# Nanobody variants against a DUF433 domain-containing protein

The target is a DUF433 domain-containing protein from the Terrabacteria group.

Target sequence: MAISPTMDALIEQNSKLRGGRPLIAGTGTTVRTIVGLYKLGLVPEEIAVQLPHLSLAQIYAGLTYYHLHVDAVEADILADAEAQLMAQASQTNDAR

Starting nanobody, numbered sequentially rather than by an antibody scheme: QLQLVESGGGLVQAGGSMRLSCAASGFIPNYSVGWHRQAPGKQRELVAKIYIGWTVYDDSVKGRFTISRDNTKNTVYLQMNSLKVEDTAVYYCAAGPAGSSSRPKYWGQGTQVTVSS

A model of the two together, with the target as the first chain:
């Protein structure tokens, strides 16, 4: 009888990888990466075309994790966007 | 109320390049912004979309068009290279909350792109 993975086994967090962000287990792909494409309106099959190293099961696992942890994943996405904006503003140090 | 203003359209020969700009009236870090186009007698179609740093493209423009954003200017760009006559359309900037199958909430007035052979 083959061992079947649980949903938790498809997601991993390790403080030494990607800042401890949830990853698809055995890959370097964060749940946030999958969610970004999902928020662009891609369905899971289209996300699989964009991320060909992931199975459809892994993509659904990432989306399931997101829907279980919406506030945390959304906050992480917004914090990254704010950090990029602050870095862009500080790079414009040349006087006009 | 968010306002979107397109610019950069015009007449260009096939094989040429053109850059469209979409200036937003406010800061929209969590919105997706996209370019749609409508050719005469056809339905409006998505061309490209950007959310933060994620992008997607219609298959007909992949490798030829690039969407980008400059958050310091609240502006989204569509760089169009290797233009074809079938790219002729009115191009609309659209923005709305990010999410699957979300319809854009705000639309610009459109800018005409005409590609002559």

Nothing here has been assayed; all structures and effects on binding are a model's predictions.

1. The first mutant carries Asn30→Val in CDR1 and Ala98→Ile in CDR3, and it ranks far below the starting nanobody. The start therefore remains the template, the best design so far, on which each mutant is built and against which it is judged. In the template, Asn30 rests against target Leu78 and Ala98 against target Lys39. The mutant cannot be placed reliably on the target. The β-branched side chains may fit these sites poorly, but neither substitution can be blamed alone.

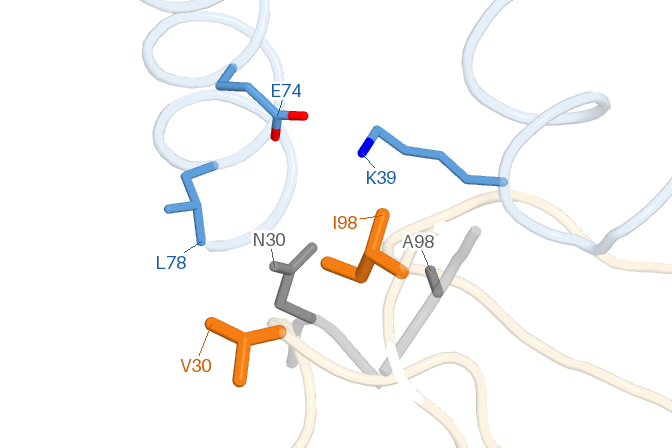
Asn30→Val and Ala98→Ile, with old side chains in gray, new ones in orange, and target Lys39, Glu74 and Leu78 in blue. These views use one predicted model apiece and draw its polar contacts as dashes; the discussion ignores those that don't recur across predictions.

2. Tyr51→Gln, in CDR2, brings a large predicted loss. The tyrosine lies against target Gly36, Lys39, Leu40 and Ile77, bridging two helical stretches that are distant in sequence. Glutamine can still form hydrogen bonds, but it offers no broad, flat face to these largely nonpolar surfaces. That may be why no dependable binding mode emerges.

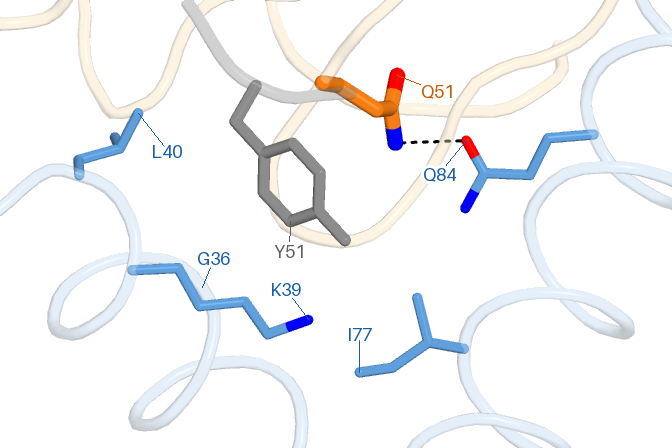
Tyr51→Gln, shown with target Gly36, Lys39, Leu40, Ile77 and Gln84.

3. With Trp54→Arg in CDR2 and Ser100→Arg in CDR3, the nanobody underperforms by a wide margin in silico. The template's Trp54 spreads over target Arg32, Thr33, Gly36, Leu37 and Leu40 and hydrogen-bonds to the Thr33 backbone, while its Ser100 meets target Tyr38. The mutant's position on the target is uncertain. Removing the indole and bringing a positive charge near target Arg32 is a plausible cause, although the second arginine may also contribute.

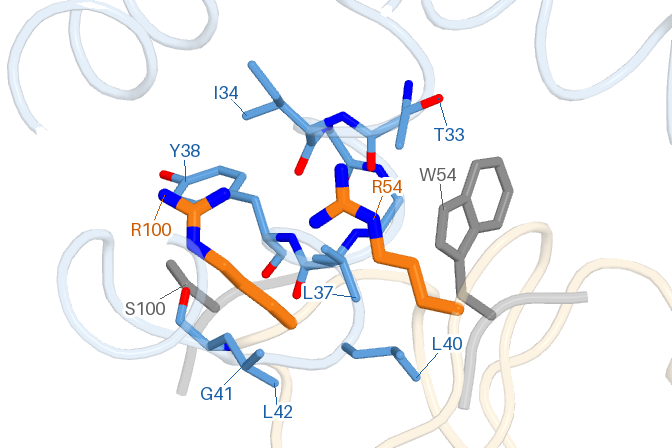
Trp54→Arg and Ser100→Arg, overlaid on the template's pose, with target residues including Thr33, Gly36, Leu37, Tyr38 and Leu40.

4. For Tyr51→Val, predicted binding is much weaker. No trustworthy complex is obtained, where the tyrosine had reached target Gly36, Lys39, Leu40 and Ile77. Since neither polar glutamine nor small, hydrophobic valine can stand in for it, the position probably depends on the size and shape of the aromatic side chain.

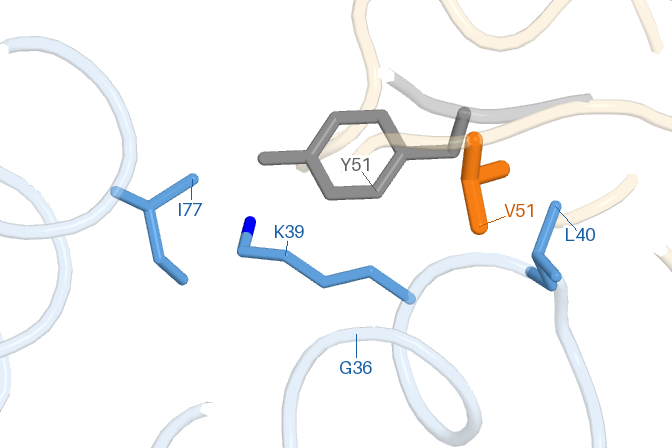
Tyr51→Val, overlaid on the template's pose, with target Gly36, Lys39, Leu40 and Ile77.

5. The CDR2 substitution Lys49→Leu ranks lower than the template. The lysine does two things at target Leu40: it lies against the residue and donates a hydrogen bond to its backbone. Leucine could supply nonpolar contact but has no side-chain donor. The missing bond is a likely cost, though the mutant's modelled arrangement is too uncertain to confirm it.

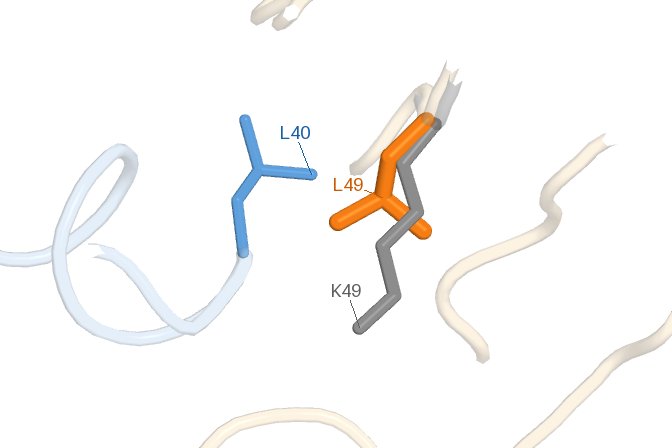
Lys49→Leu, overlaid on the template's pose beside target Leu40.

6. At the same position, Lys49→Val gives a large predicted loss. Again the model finds no convincing placement. Valine, like leucine, cannot bond to the backbone of target Leu40 through its side chain. It is also shorter and branched close to the main chain, which may account for the steeper fall.

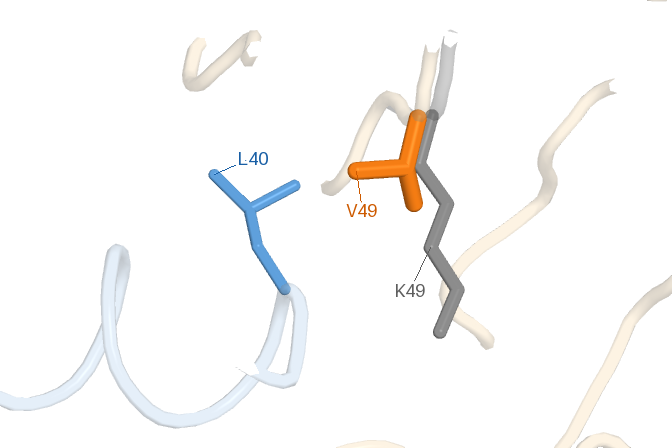
Lys49→Val, shown with target Leu40.

7. Thr55→Met, also in CDR2, leaves the ranking essentially unchanged and is not kept. Threonine only grazes target Leu40, and methionine does no more despite its length. Extra hydrophobic surface is unlikely to help unless the target buries it.

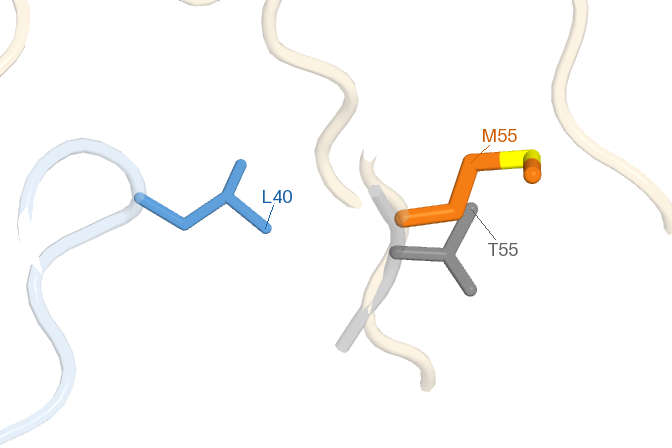
Thr55→Met, shown with target Leu40.

8. A mutant combining Pro29→Leu in CDR1 with Ser100→Pro in CDR3 far outperforms the template in silico and takes its place. Pro29 had no lasting contact with the target, whereas Leu29 settles against target Leu78, Ala81 and Glu82. Pro100 meets target Tyr38, as the serine did. Elsewhere, the nanobody's Trp54 gains contact with target Ile77, and its Tyr51 loses contact with target Gly36. The leucine's cover of a partly hydrophobic helix face is an attractive explanation, but proline may also stiffen CDR3, and the gain belongs to the pair.

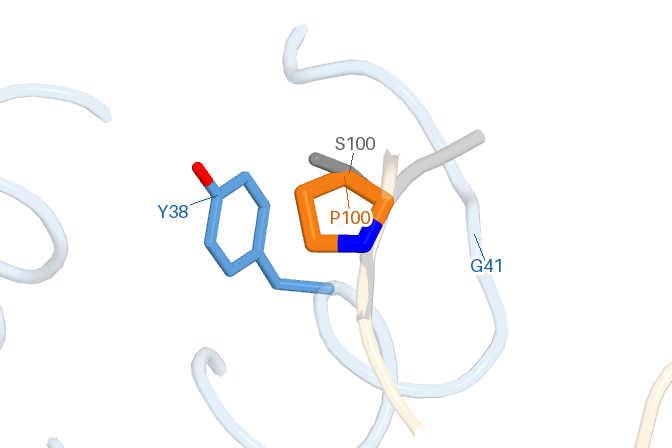
Ser100→Pro, shown with target Tyr38 and Gly41.

9. Leu29→Met together with Ile52→Trp, in CDR2, ranks far lower than the new template. There, Leu29 contacts target Leu78, Ala81 and Glu82, and Ile52 sits on target Ile77 and Ala81, so both address the same helix. The mutant has no well-defined docking. Tryptophan may be too bulky here, or flexible methionine may fit less snugly than leucine; the two effects cannot be separated.

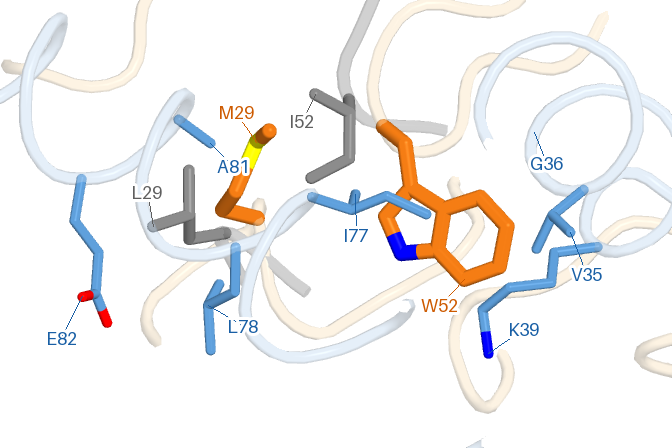
Leu29→Met and Ile52→Trp, overlaid on the template's pose, with target residues including Ile77, Leu78, Ala81 and Glu82.

10. Leu29→Arg makes predicted binding much weaker. The arginine forms a salt bridge with target Glu82 but gives up leucine's packing against target Leu78 and Ala81. Its CDR1 neighbours suffer too: Phe27 parts from target Leu85, and Asn30 from target Leu78. An ion pair must compete with water, and this one apparently cannot repay the loss of nonpolar contact along the helix.

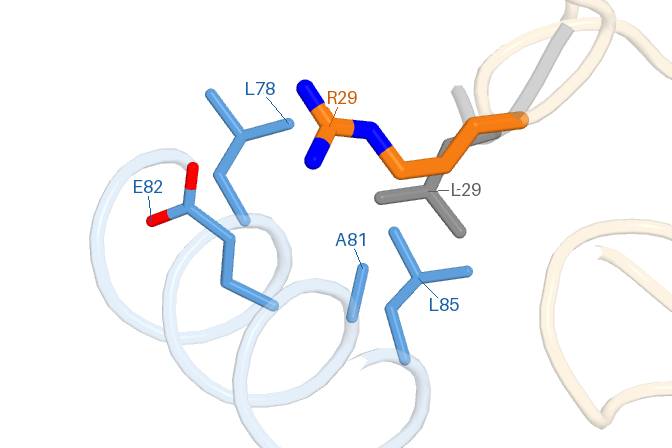
Leu29→Arg, shown with target Leu78, Ala81, Glu82 and Leu85.

11. Gly53→Glu, in CDR2, yields a predicted gain and is carried into the template. The glycine made no consistent contact, whereas glutamate reaches target Arg32 and forms a salt bridge. Nearby packing adjusts: the nanobody's Tyr51 regains target Gly36, while its Leu29 loses target Glu82 and its Trp54 loses target Leu40. In contrast to arginine at position 29, this charge is added without removing a packing side chain, which probably explains the favourable balance.

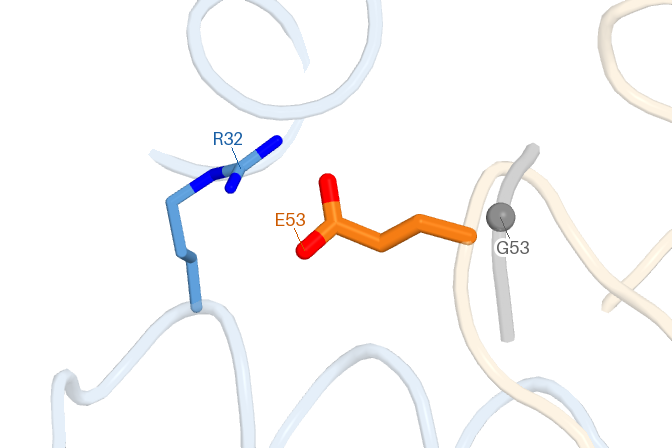
Gly53→Glu, shown with target Arg32.

12. With Ser32→Val in CDR1, the nanobody ranks higher, and this mutant becomes the template. The serine only brushed target Lys39 and Leu40, but valine makes proper contact with Leu40. The nanobody's Val56 also picks up that leucine, and its framework residue Asn71 meets target Leu85. Replacing a small polar group with a compact hydrophobic one seems to improve the nonpolar enclosure of target Leu40.

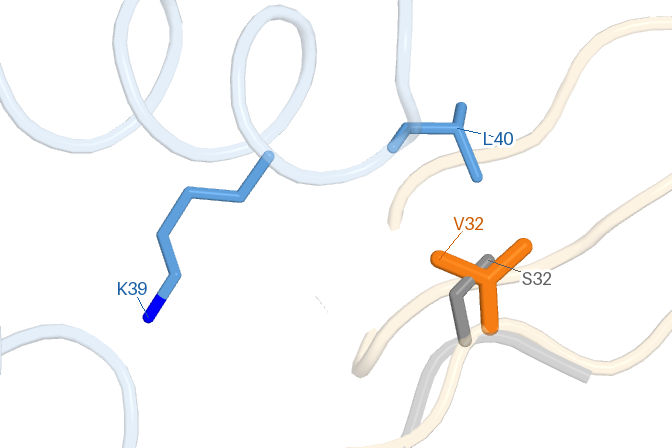
Ser32→Val, shown with target Lys39 and Leu40.

13. Pro100→Glu ranks about level with the template, which keeps its proline. The glutamate finds no stable partner, so the contact with target Tyr38 disappears. So does a hydrogen bond that the template's Tyr51 makes to target Lys39. Neither interaction appears decisive in this setting, a reminder that a contact seen in a structure need not contribute much.

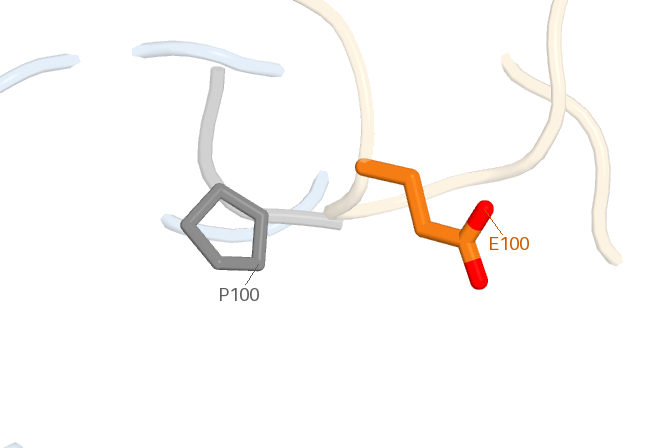
Pro100→Glu, with the template overlaid on the mutant's pose and no target residue near enough to draw.

14. A large predicted loss follows from Lys49→Ile. The nanobody shifts on the target, and position 49, which had held target Leu40 by packing and a backbone hydrogen bond, now lies against target Leu85. The nanobody's Phe27, Leu29 and Trp54 lose their contacts with target Leu85, Ala81 and Leu37, respectively. Taken with the leucine and valine mutants, this suggests that lysine's reach and polar tip help hold the interface in register.

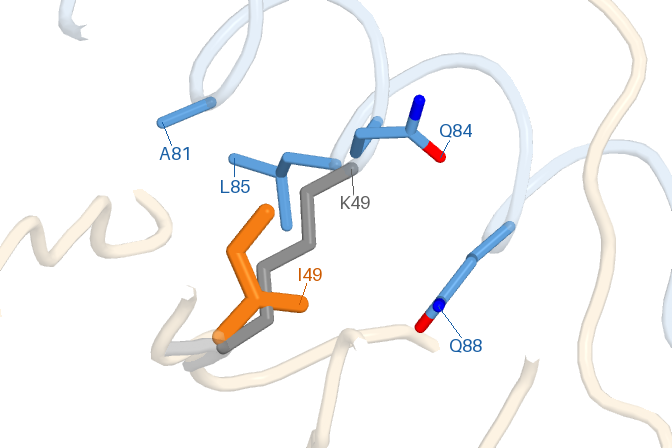
Lys49→Ile, with the template overlaid on the mutant's pose, near target Ala81, Gln84, Leu85 and Gln88.

15. The pair Lys49→Trp and Tyr51→Gln underperforms heavily in silico. It replaces both the lysine bonded to the backbone of target Leu40 and the tyrosine that spans target Gly36, Lys39, Leu40 and Ile77 and hydrogen-bonds to Lys39. The resulting complex is too doubtful to interpret. Tyr51→Gln alone was already very costly in an earlier template, so this mutant says little about tryptophan at position 49.

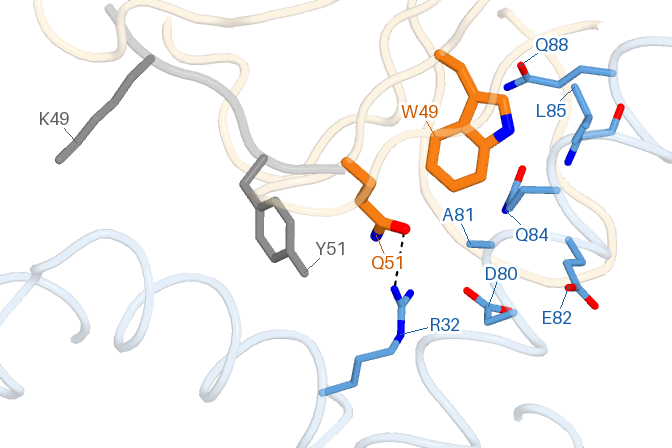
Lys49→Trp and Tyr51→Gln, shown with target residues including Arg32, Asp80, Ala81, Gln84 and Leu85.

16. When Asn30→Ile is combined with Lys49→Arg, predicted binding is weaker. Asn30 lightly touched target Lys39 and Leu78, and isoleucine merely skims Leu78. Arginine preserves the hydrogen bond to the backbone of target Leu40 but not lysine's packing against that residue. The nanobody also loses the contacts of Leu29 with target Leu78 and Val56 with target Leu40, along with the hydrogen bond from Tyr51 to target Lys39. A charged donor alone may not suffice at position 49, although the isoleucine could share responsibility.

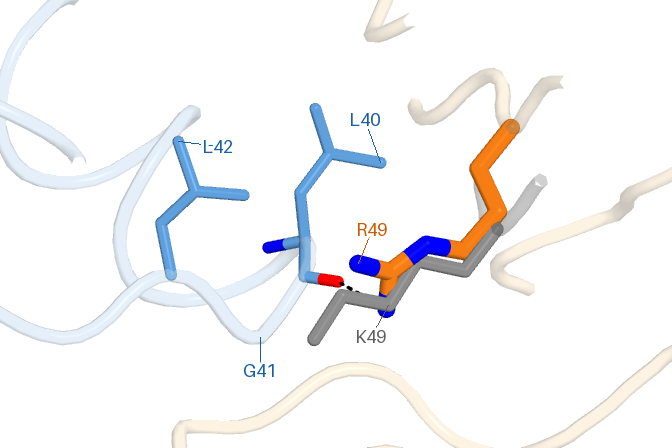
Lys49→Arg, shown with target Leu40, Gly41 and Leu42.

17. Ile52→Tyr ranks lower. In the current template the isoleucine rests on target Leu78, whereas the tyrosine lies against target Ile77 and Ala81. Around it, the nanobody's Leu29 loses target Leu78, its Tyr51 loses target Ile77, and its Trp54 loses target Leu37. The larger ring seems to make its contacts at its neighbours' expense, a reading also compatible with the earlier mutant that had tryptophan here.

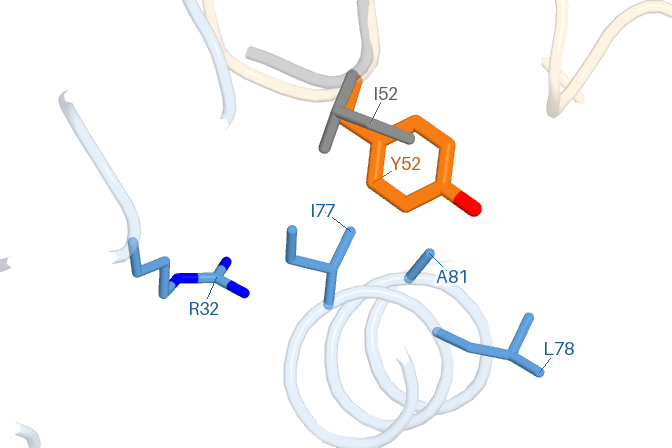
Ile52→Tyr, shown with target Arg32, Ile77, Leu78 and Ala81.

18. Thr55→Ala produces no appreciable predicted change, and the threonine is retained. Both residues make only glancing contact with target Leu40 and Gln50. The nanobody's Val56 gains a contact with target Gln50, to no evident benefit. Shortening this side chain matters as little as lengthening it did, as expected at the rim of an interface.

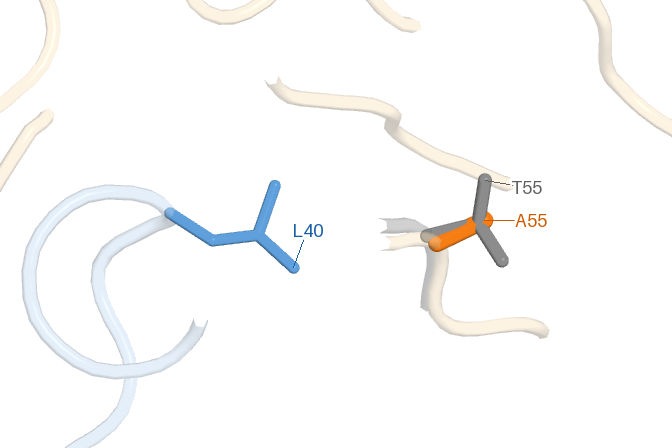
Thr55→Ala, shown with target Leu40.

The best design overall is mutant 12, which carries Pro29→Leu, Ser32→Val, Gly53→Glu and Ser100→Pro. It ranks far higher than the starting nanobody, and its interface is predicted with confidence.

Final sequence: QLQLVESGGGLVQAGGSMRLSCAASGFILNYVVGWHRQAPGKQRELVAKIYIEWTVYDDSVKGRFTISRDNTKNTVYLQMNSLKVEDTAVYYCAAGPAGPSSRPKYWGQGTQVTVSS

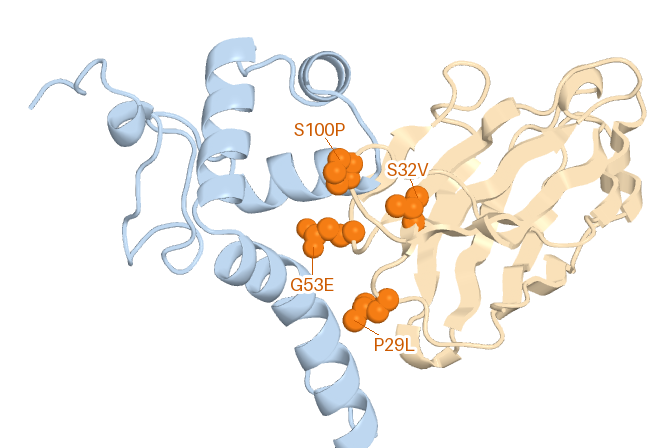
The whole final complex, with the target in pale blue, the nanobody in pale orange, and the side chains that differ from the start as orange spheres.

Against this target, the predictions favour a binder that covers two largely nonpolar helical surfaces, one around target Gly36 and Leu40 and the other from target Ile77 to Leu85. CDR2 supplies the core. It is best served by broad aromatic side chains at Tyr51 and probably Trp54, and by a lysine at 49 that both touches target Leu40 and bonds to its backbone. Around this core, aliphatic residues of moderate size are preferred: Leu29 on target Leu78 and Ala81, Ile52 on target Leu78, and Val32 on target Leu40. Glutamate at 53 is favoured as a partner for target Arg32, even though it also lies near the like-charged target Asp80.

The nanobody's Phe27, Val56, Asn71, Thr72, Ala98 and Gly99 add further contacts, including a backbone hydrogen bond between Gly99 and target Lys39, but their individual worth is untested. Position 55 tolerates a larger or a smaller residue, and position 100 accepts glutamate about as well as proline. The predictions argue against removing the ring at 51, putting an aliphatic residue at 49, placing a bulky aromatic at 52, or trading the hydrophobic packing at 29 for a salt bridge.